The starting design is a 71-residue helical minibinder that lays its first two helices, and the loop between them, across a helix and a strand of its target. That target is a leucine-responsive regulatory protein of the Lrp/AsnC family of transcriptional regulators, from Desulfovibrionaceae.

Target sequence: MMDQISIDETNRRILDILRNDARTSNAEIARQVGLTTSAVHERVRKLESRGIIRGYAAILAPEPLDLRLLAFVGVRISPHREARAVGQALSGISNVEEVFHLAGEECFLTKVRCRDTEELEDLLLTINDIPSVNSTRTIICLRPVKEAPGPTVPDTITEQGVPS

Starting design: SEKEELLDEIYLILFGYGLEDIRILRALRKIRRAIRNGEDIKEGVKELLDLIKNEKAAERVEKVQERMLNL

Predicted structure:
């Protein structure tokens, strides 16, 4: 969508610091990037107001919450014109953590977390009851190898500070 | 329970073969309910096996079901 948002090197470094530890104080960010605390505050406020920083949230471990089963559920629908309604229905299910509208035969891919196979079974039956859902294809995730709350900050500067 | 752990093995086998149509899911639920209620599971076990058209999947499921029935 936007080809490029103008983000100078200082803002890139601020984003990287906050991406790794959002509780880093403005004073500590200022020390790391060579600015005053007030200059960092202004920059962070602008990044927030421009929507580059969309928010802050705790990253939760699922195991203590008894969410021991992670799965990905592909959902095929017919007719495809019903996609908006199906996406809304999927989004309303508490076990469904993420919903993606896909190109191709499977119109949605969902990331789901459940207590166990009993809850997954109930979830799949619920999804299959949504009008226009034809079928599901479930892949149980044995172990997440890499997960992140959002994108890494791209390195738009080469080793010499030249944009790549 | 040990029966429920064996049922989990059956889930993994079936999902590995892409066997999750609504009839199979309902059969799995029926077996789980019977286990939880202390009821005879033989009918549910047979119903599930009859729904599995893939011979390799059916063989693997049947071996686990035999272990369930011997508990």
């Amino acid at each position: 969508m936007m080809d490029q948002i103008s983000i100078d090197e200082t803002n890139r470094r601020i984003l990287d610091i906050l991406r790794n530890d959002a509780r880093t104080s403005n004073a500590e960010i200022a020390r790391q990037v060579g600015l005053t605390t007030s200059a960092v505050h202004e920059r962070v406020r602008k990044l927030e107001s421009r929507g580059i920083i969309r928010g802050y949230a705790a990253i939760l471990a699922p195991e203590p919450l008894d969410l021991r089963l992670l799965a990905f559920v592909g959902v095929r629908i017919s007719p495809h014109r019903e996609a908006r309604a199906v996406g809304q229905a999927l989004s309303g299910i508490s076990n469904v953590e993420e919903v993606f509208h896909l190109a191709g035969e499977e119109c949605f891919l969902t990331k789901v977390r459940c207590r166990d196979t009993e809850e997954l079974e109930d979830l799949l039956l619920t999804i299959n009851d949504i009008p226009s859902v034809n079928s599901t294809r479930t892949i149980i995730c044995l172990r997440p190898v890499k997960e992140a709350p959002g994108p890494t900050v791209p390195d738009t500067i080469t080793e010499q500070g030249v944009p790549s | 329970s040990e029966k429920e752990e064996l049922l989990d093995e059956i889930y993994l086998i079936l999902f590995g073969y892409g066997l999750e149509d609504i009839r199979i899911l309902r059969a799995l639920r029926k077996i789980r309910r019977a286990i939880r209620n202390g009821e005879d599971i033989k009918e549910g076990v047979k119903e599930l096996l009859d729904l599995i058209k893939n011979e390799k999947a059916a063989e693997r499921v049947e071996k686990v079901q035999e272990r369930m029935l011997n508990l």

Every structure and binding outcome described here is a computational prediction, not a measurement. In what follows, residues numbered above 100 belong to the target and the others to the binder. The binder's Phe15 and Leu25 rest on a largely hydrophobic patch around Leu124, while Glu20 reaches the target strand. Tyr11, Arg29, Arg32 and Arg36 face the acidic side of the target helix, at Glu118 and Glu121.

The first mutant combines Glu20Phe and Leu28Gln. From the loop, Glu20 hydrogen-bonds to Thr136 and Thr138 and lies against Arg137, while Leu28 in helix 2 only grazes Glu121. The pair is predicted to diminish binding greatly, and no reliable pose emerges. Phenylalanine cannot supply the glutamate's hydrogen bonds, though a polar residue at position 28 may also unsettle the binder's fold.

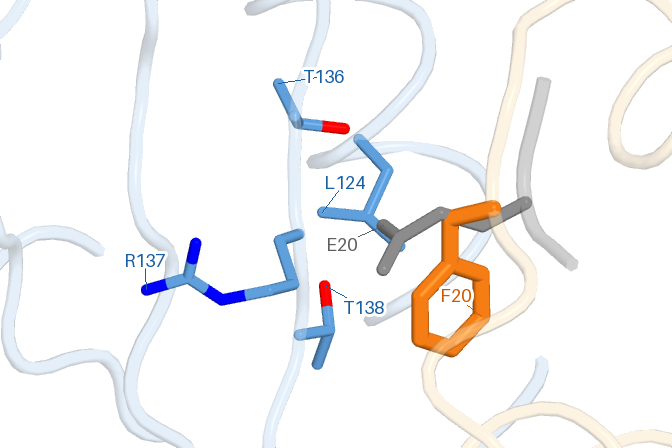
Glu20Phe, with the old side chain gray, the new one orange, and target residues Leu124, Thr136, Arg137 and Thr138 blue. Here and below, any dashes link polar atoms that lie close in one sampled model; the text counts only contacts that most of the models share.

Phe15Glu comes with Ile22Val. Phe15 in helix 1 nestles among Leu120, Leu124, Thr138 and Ile140, its backbone hydrogen-bonded to Arg137, and Ile22 in helix 2 touches Leu125 and Asn128. This mutant underperforms severely in silico, with no dependable placement on the target. Burying a charge among hydrophobic groups is the likely cost, although this pair does not separate the two effects.

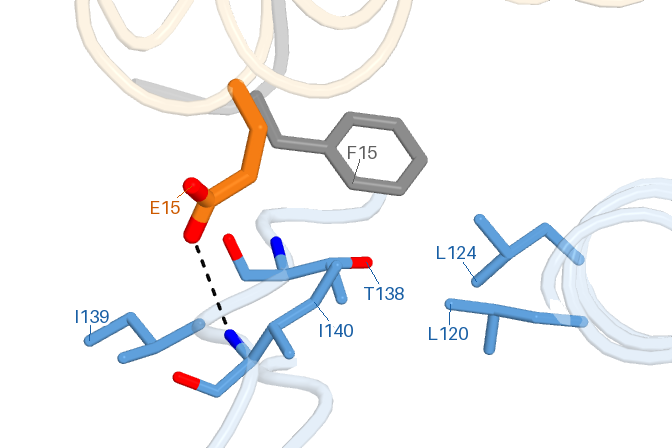
Phe15Glu beside target residues Leu120, Leu124, Thr138, Ile139 and Ile140.

Glu20Asn replaces the loop's link to Thr136 and Thr138 with a shorter, neutral amide. By the model, the result is less likely to bind. Asn20 still touches Thr138 and bonds to its backbone, but the other threonine hydrogen bonds disappear, and Phe15 loses contact with Leu120 and its bond to Arg137. The loop anchor may therefore help seat the neighboring helix.

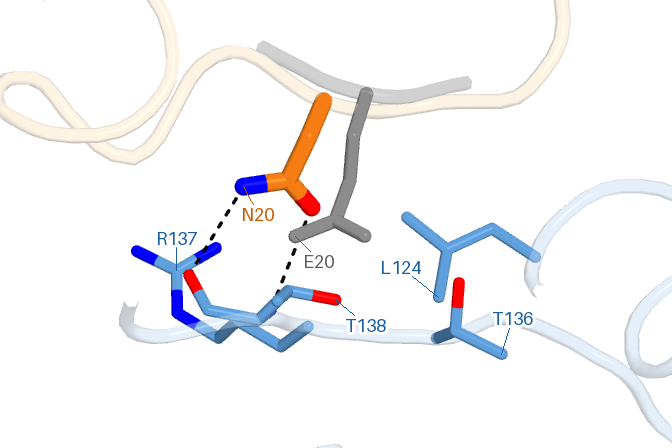
Glu20Asn with target residues Leu124, Thr136, Arg137 and Thr138.

Glu55Pro alters a helix 4 residue that has no lasting contact with the target. Predicted binding is essentially unchanged. The proline makes no steady contact either, and is not kept.

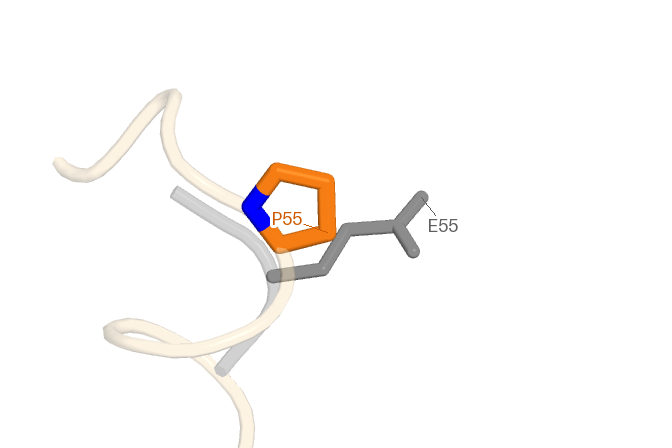
Glu55Pro, with no target residue near enough to draw.

Arg32Gly removes a helix 2 side chain that hydrogen-bonds to Thr117, leans on Glu118 and forms a salt bridge with Glu121. The model finds this mutant far less likely to bind and cannot place it with confidence. Glycine offers none of those interactions and may also loosen the helix.

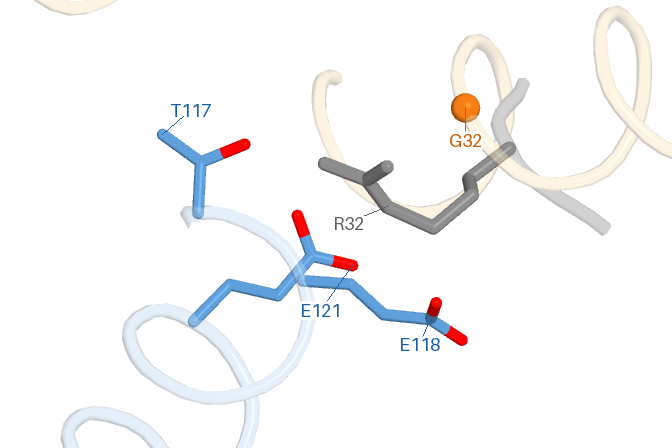
Arg32Gly opposite target residues Thr117, Glu118 and Glu121.

Glu20Asp shortens the side chain that holds the strand threonines, and its companion Leu71Ala trims the binder's terminal residue, which has no steady target contact. Together they are predicted to diminish binding sharply, leaving the pose uncertain. Reduced reach at position 20 is a plausible cause, but a contribution from Leu71Ala cannot be excluded.

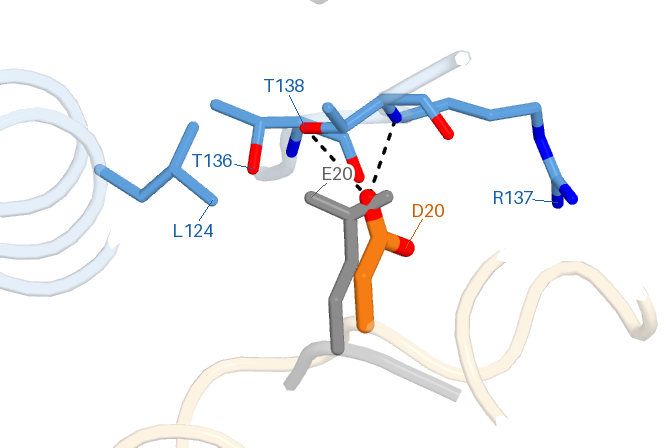
Glu20Asp near target residues Leu124, Thr136, Arg137 and Thr138.

Arg36Thr replaces a helix 2 arginine paired with Glu118. The mutant performs about the same in silico, so the starting design stays. Thr36 makes no steady contact and Tyr11 slips off Thr117, suggesting that both that contact and the outlying salt bridge are dispensable.

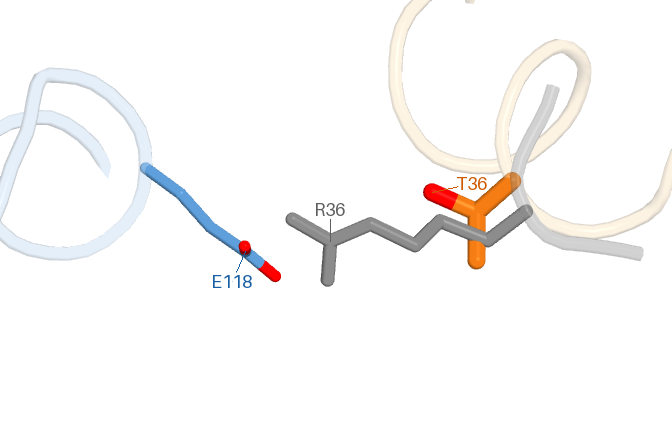
Arg36Thr and target residue Glu118.

Leu12Phe is paired with Lys56Glu. Leu12 in helix 1 just brushes Ile140, and Lys56 in helix 4 has no regular partner on the target. The mutant outperforms the starting design in silico, and both substitutions are carried forward. Phe12 packs against Thr117 and Ile140, while Glu56 stays out of contact. The ring probably extends the packing beside Phe15, though its effect is not isolated from the charge reversal.

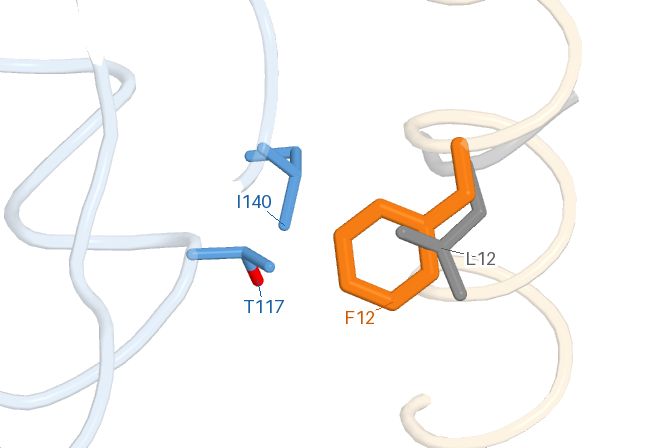
Leu12Phe with target residues Thr117 and Ile140.

On this background, Glu20Asp is tried alone, again at the loop's contact with Thr136, Arg137 and Thr138. It underperforms the best design so far in silico. Aspartate preserves the threonine hydrogen bonds but no longer packs against Thr136, and Phe15 loses its backbone bond to Arg137. Since the charge is the same, length appears to matter here.

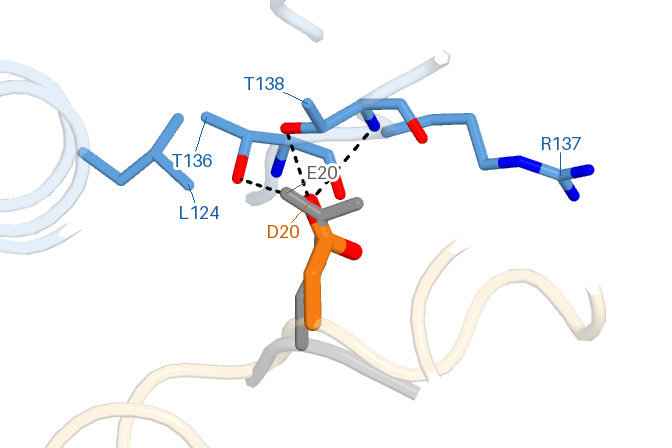
Glu20Asp facing target residues Leu124, Thr136, Arg137 and Thr138.

Gly16Glu adds a side chain to helix 1 where the glycine scarcely meets Arg137. The substitution is predicted to boost binding and is retained. Glu16 makes equally little contact, so the contacts do not explain the gain. A steadier helix or longer-range attraction to the arginine might.

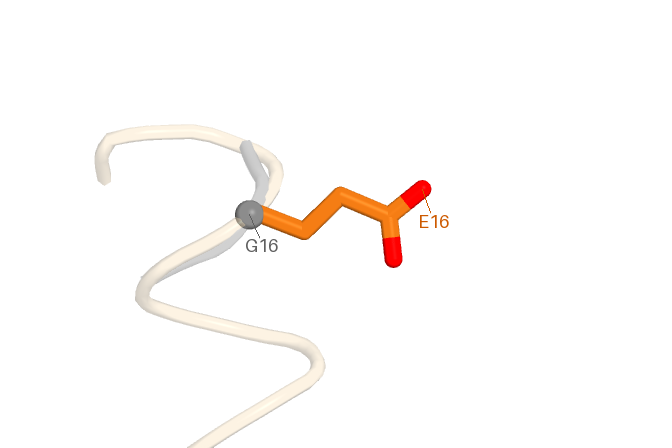
Gly16Glu, with no target residue close enough to be shown.

Ile22Val returns, now with Arg26Lys, also in helix 2. At this stage Ile22 rests on Asn128, and Arg26 skims Leu125. The mutant is more likely to bind, by the model, and becomes the best design so far. Val22 and Lys26 make the same contacts as their predecessors, leaving the cause unclear. The tolerance of valine here does point to Phe15Glu as the main liability in the earlier pairing.

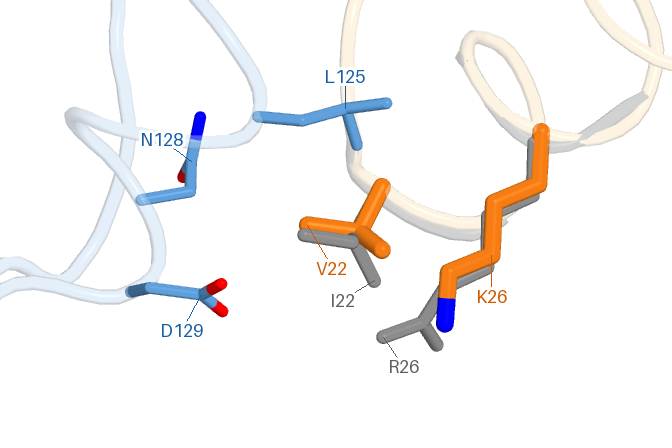
Ile22Val and Arg26Lys alongside target residues Leu125, Asn128 and Asp129.

Asp8Tyr and Tyr11Arg both alter helix 1. Asp8 hydrogen-bonds to Thr117, while Tyr11 lies on Thr117 and Glu121 and hydrogen-bonds to the latter. In silico, the mutant underperforms by a wide margin. Tyr8 hardly reaches Thr117, whereas Arg11 engages Thr117 and Glu118 and forms a salt bridge with Glu121. Arg32 gains bridges to Glu118 and Asp122, but Arg29 loses its bridge to Glu121, and Phe15 its bond to Arg137. The added ion pairs apparently do not compensate for the disturbed arrangement.

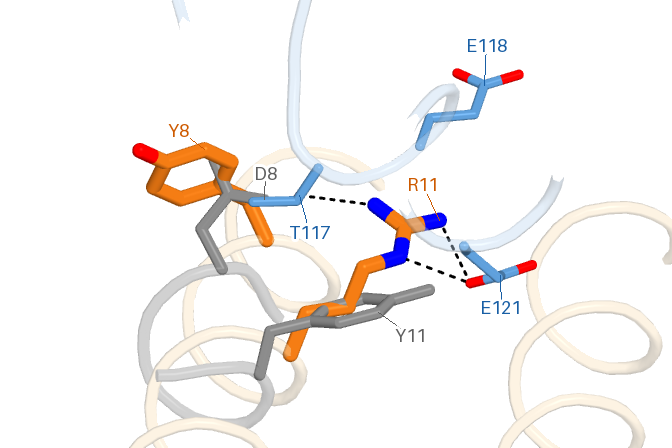
Tyr11Arg and Asp8Tyr with target residues Thr117, Glu118 and Glu121.

Glu55Pro is tested again, in the best design so far, where Glu55 still lacks a steady target contact. The model again finds binding about as likely as before. Proline adds nothing at the interface, and glutamate stays.

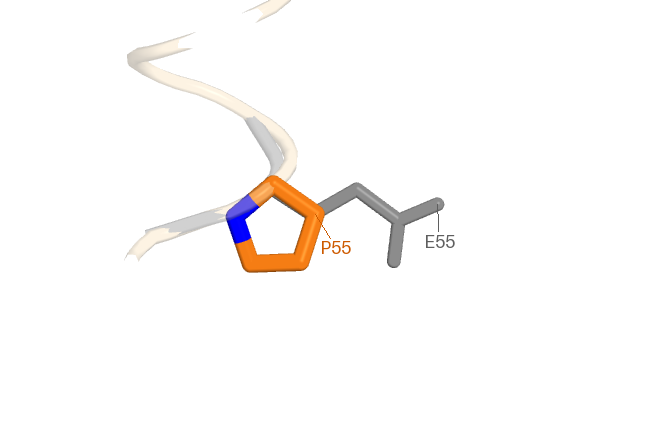
Glu55Pro, without any target residue in drawing range.

Glu16Asn is combined with Arg29Val. Glu16 only grazes Arg137, but Arg29 in helix 2 lies against Glu121 and forms salt bridges with it and Asp122. The pair is predicted to diminish binding greatly, and yields no trustworthy pose. Valine cannot pair with those acids, which is a likely cause, though asparagine may also undo the benefit of Glu16.

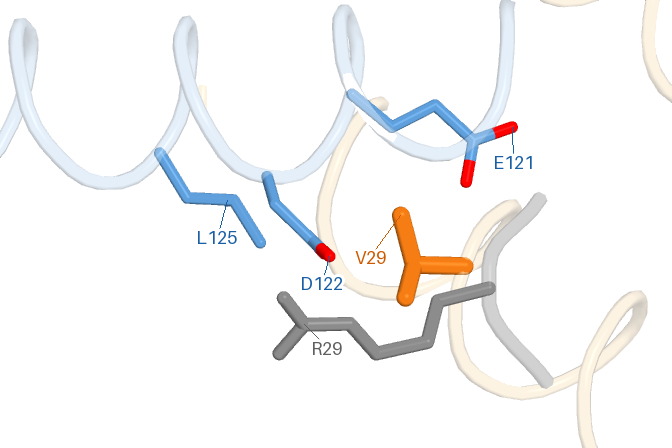
Arg29Val near target residues Glu121, Asp122 and Leu125.

Phe15Trp enlarges the ring seated among Leu120, Leu124, Thr138 and Ile140, while Arg32Leu replaces the partner of Thr117, Glu118 and Glu121. This mutant is much less likely to bind, by the model, and its position on the target is unresolved. Tryptophan may be too bulky, but losing the arginine could suffice, as Arg32Gly suggests.

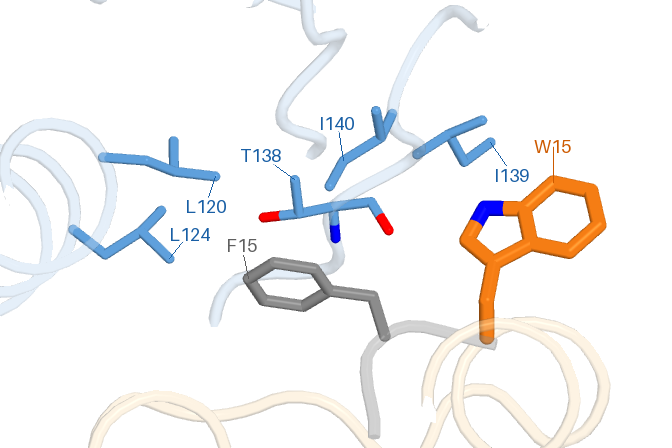
Phe15Trp beside target residues Leu120, Leu124, Thr138, Ile139 and Ile140.

Tyr11Lys exchanges the ring lying on Thr117 and Glu121 for a flexible cation. It underperforms in silico and is not adopted. Lys11 hydrogen-bonds to Thr117 and pairs with Glu121, while Arg29 loses its bridge to Glu121 and Arg32 trades its Thr117 bond for a bridge to Glu118. As with arginine, a positive charge at position 11 seems to compete for a partner that helix 2 already serves.

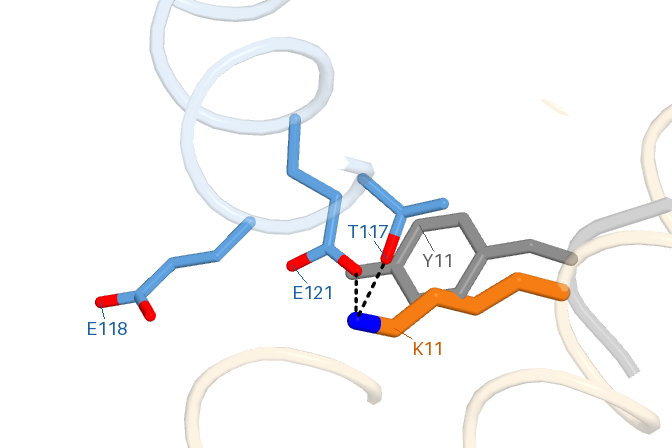
Tyr11Lys opposite target residues Thr117, Glu118 and Glu121.

The best design overall carries Leu12Phe, Gly16Glu, Ile22Val, Arg26Lys and Lys56Glu. It far outperforms the starting design in silico, and its interface is predicted with confidence.

Final design: SEKEELLDEIYFILFEYGLEDVRILKALRKIRRAIRNGEDIKEGVKELLDLIKNEEAAERVEKVQERMLNL

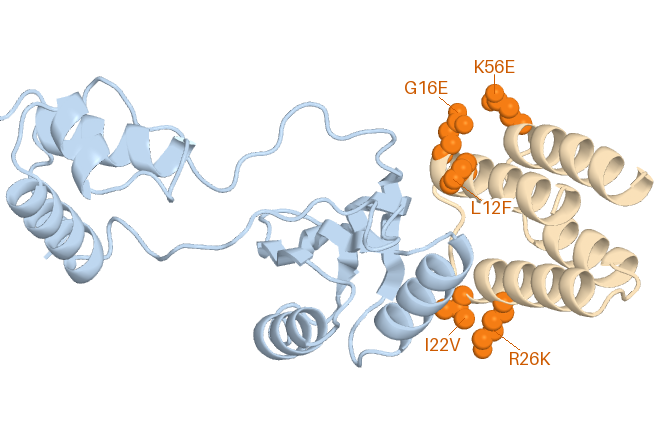
The final complex, with the target pale blue, the binder pale orange and the side chains that differ from the start as orange spheres.

The predictions favor a binder that joins hydrophobic packing to two polar anchors. Phe15 covers Leu120, Leu124, Thr138 and Ile140, flanked by Phe12 and Leu25, with valine sufficient at position 22. On the target strand, position 20 is best served by glutamate, for its reach as well as its hydrogen bonds, and glutamate is also preferred to glycine at nearby position 16. On the target helix, Arg29 and Arg32 pair with Glu121 beside a neutral Tyr11, whereas Arg36 and the distant Glu55 tolerate the replacements tried. The changes to avoid are shortening Glu20, removing Arg32 and placing a cation at position 11. On the less direct evidence of paired substitutions, the predictions also disfavor charge or extra bulk at position 15 and the loss of Arg29.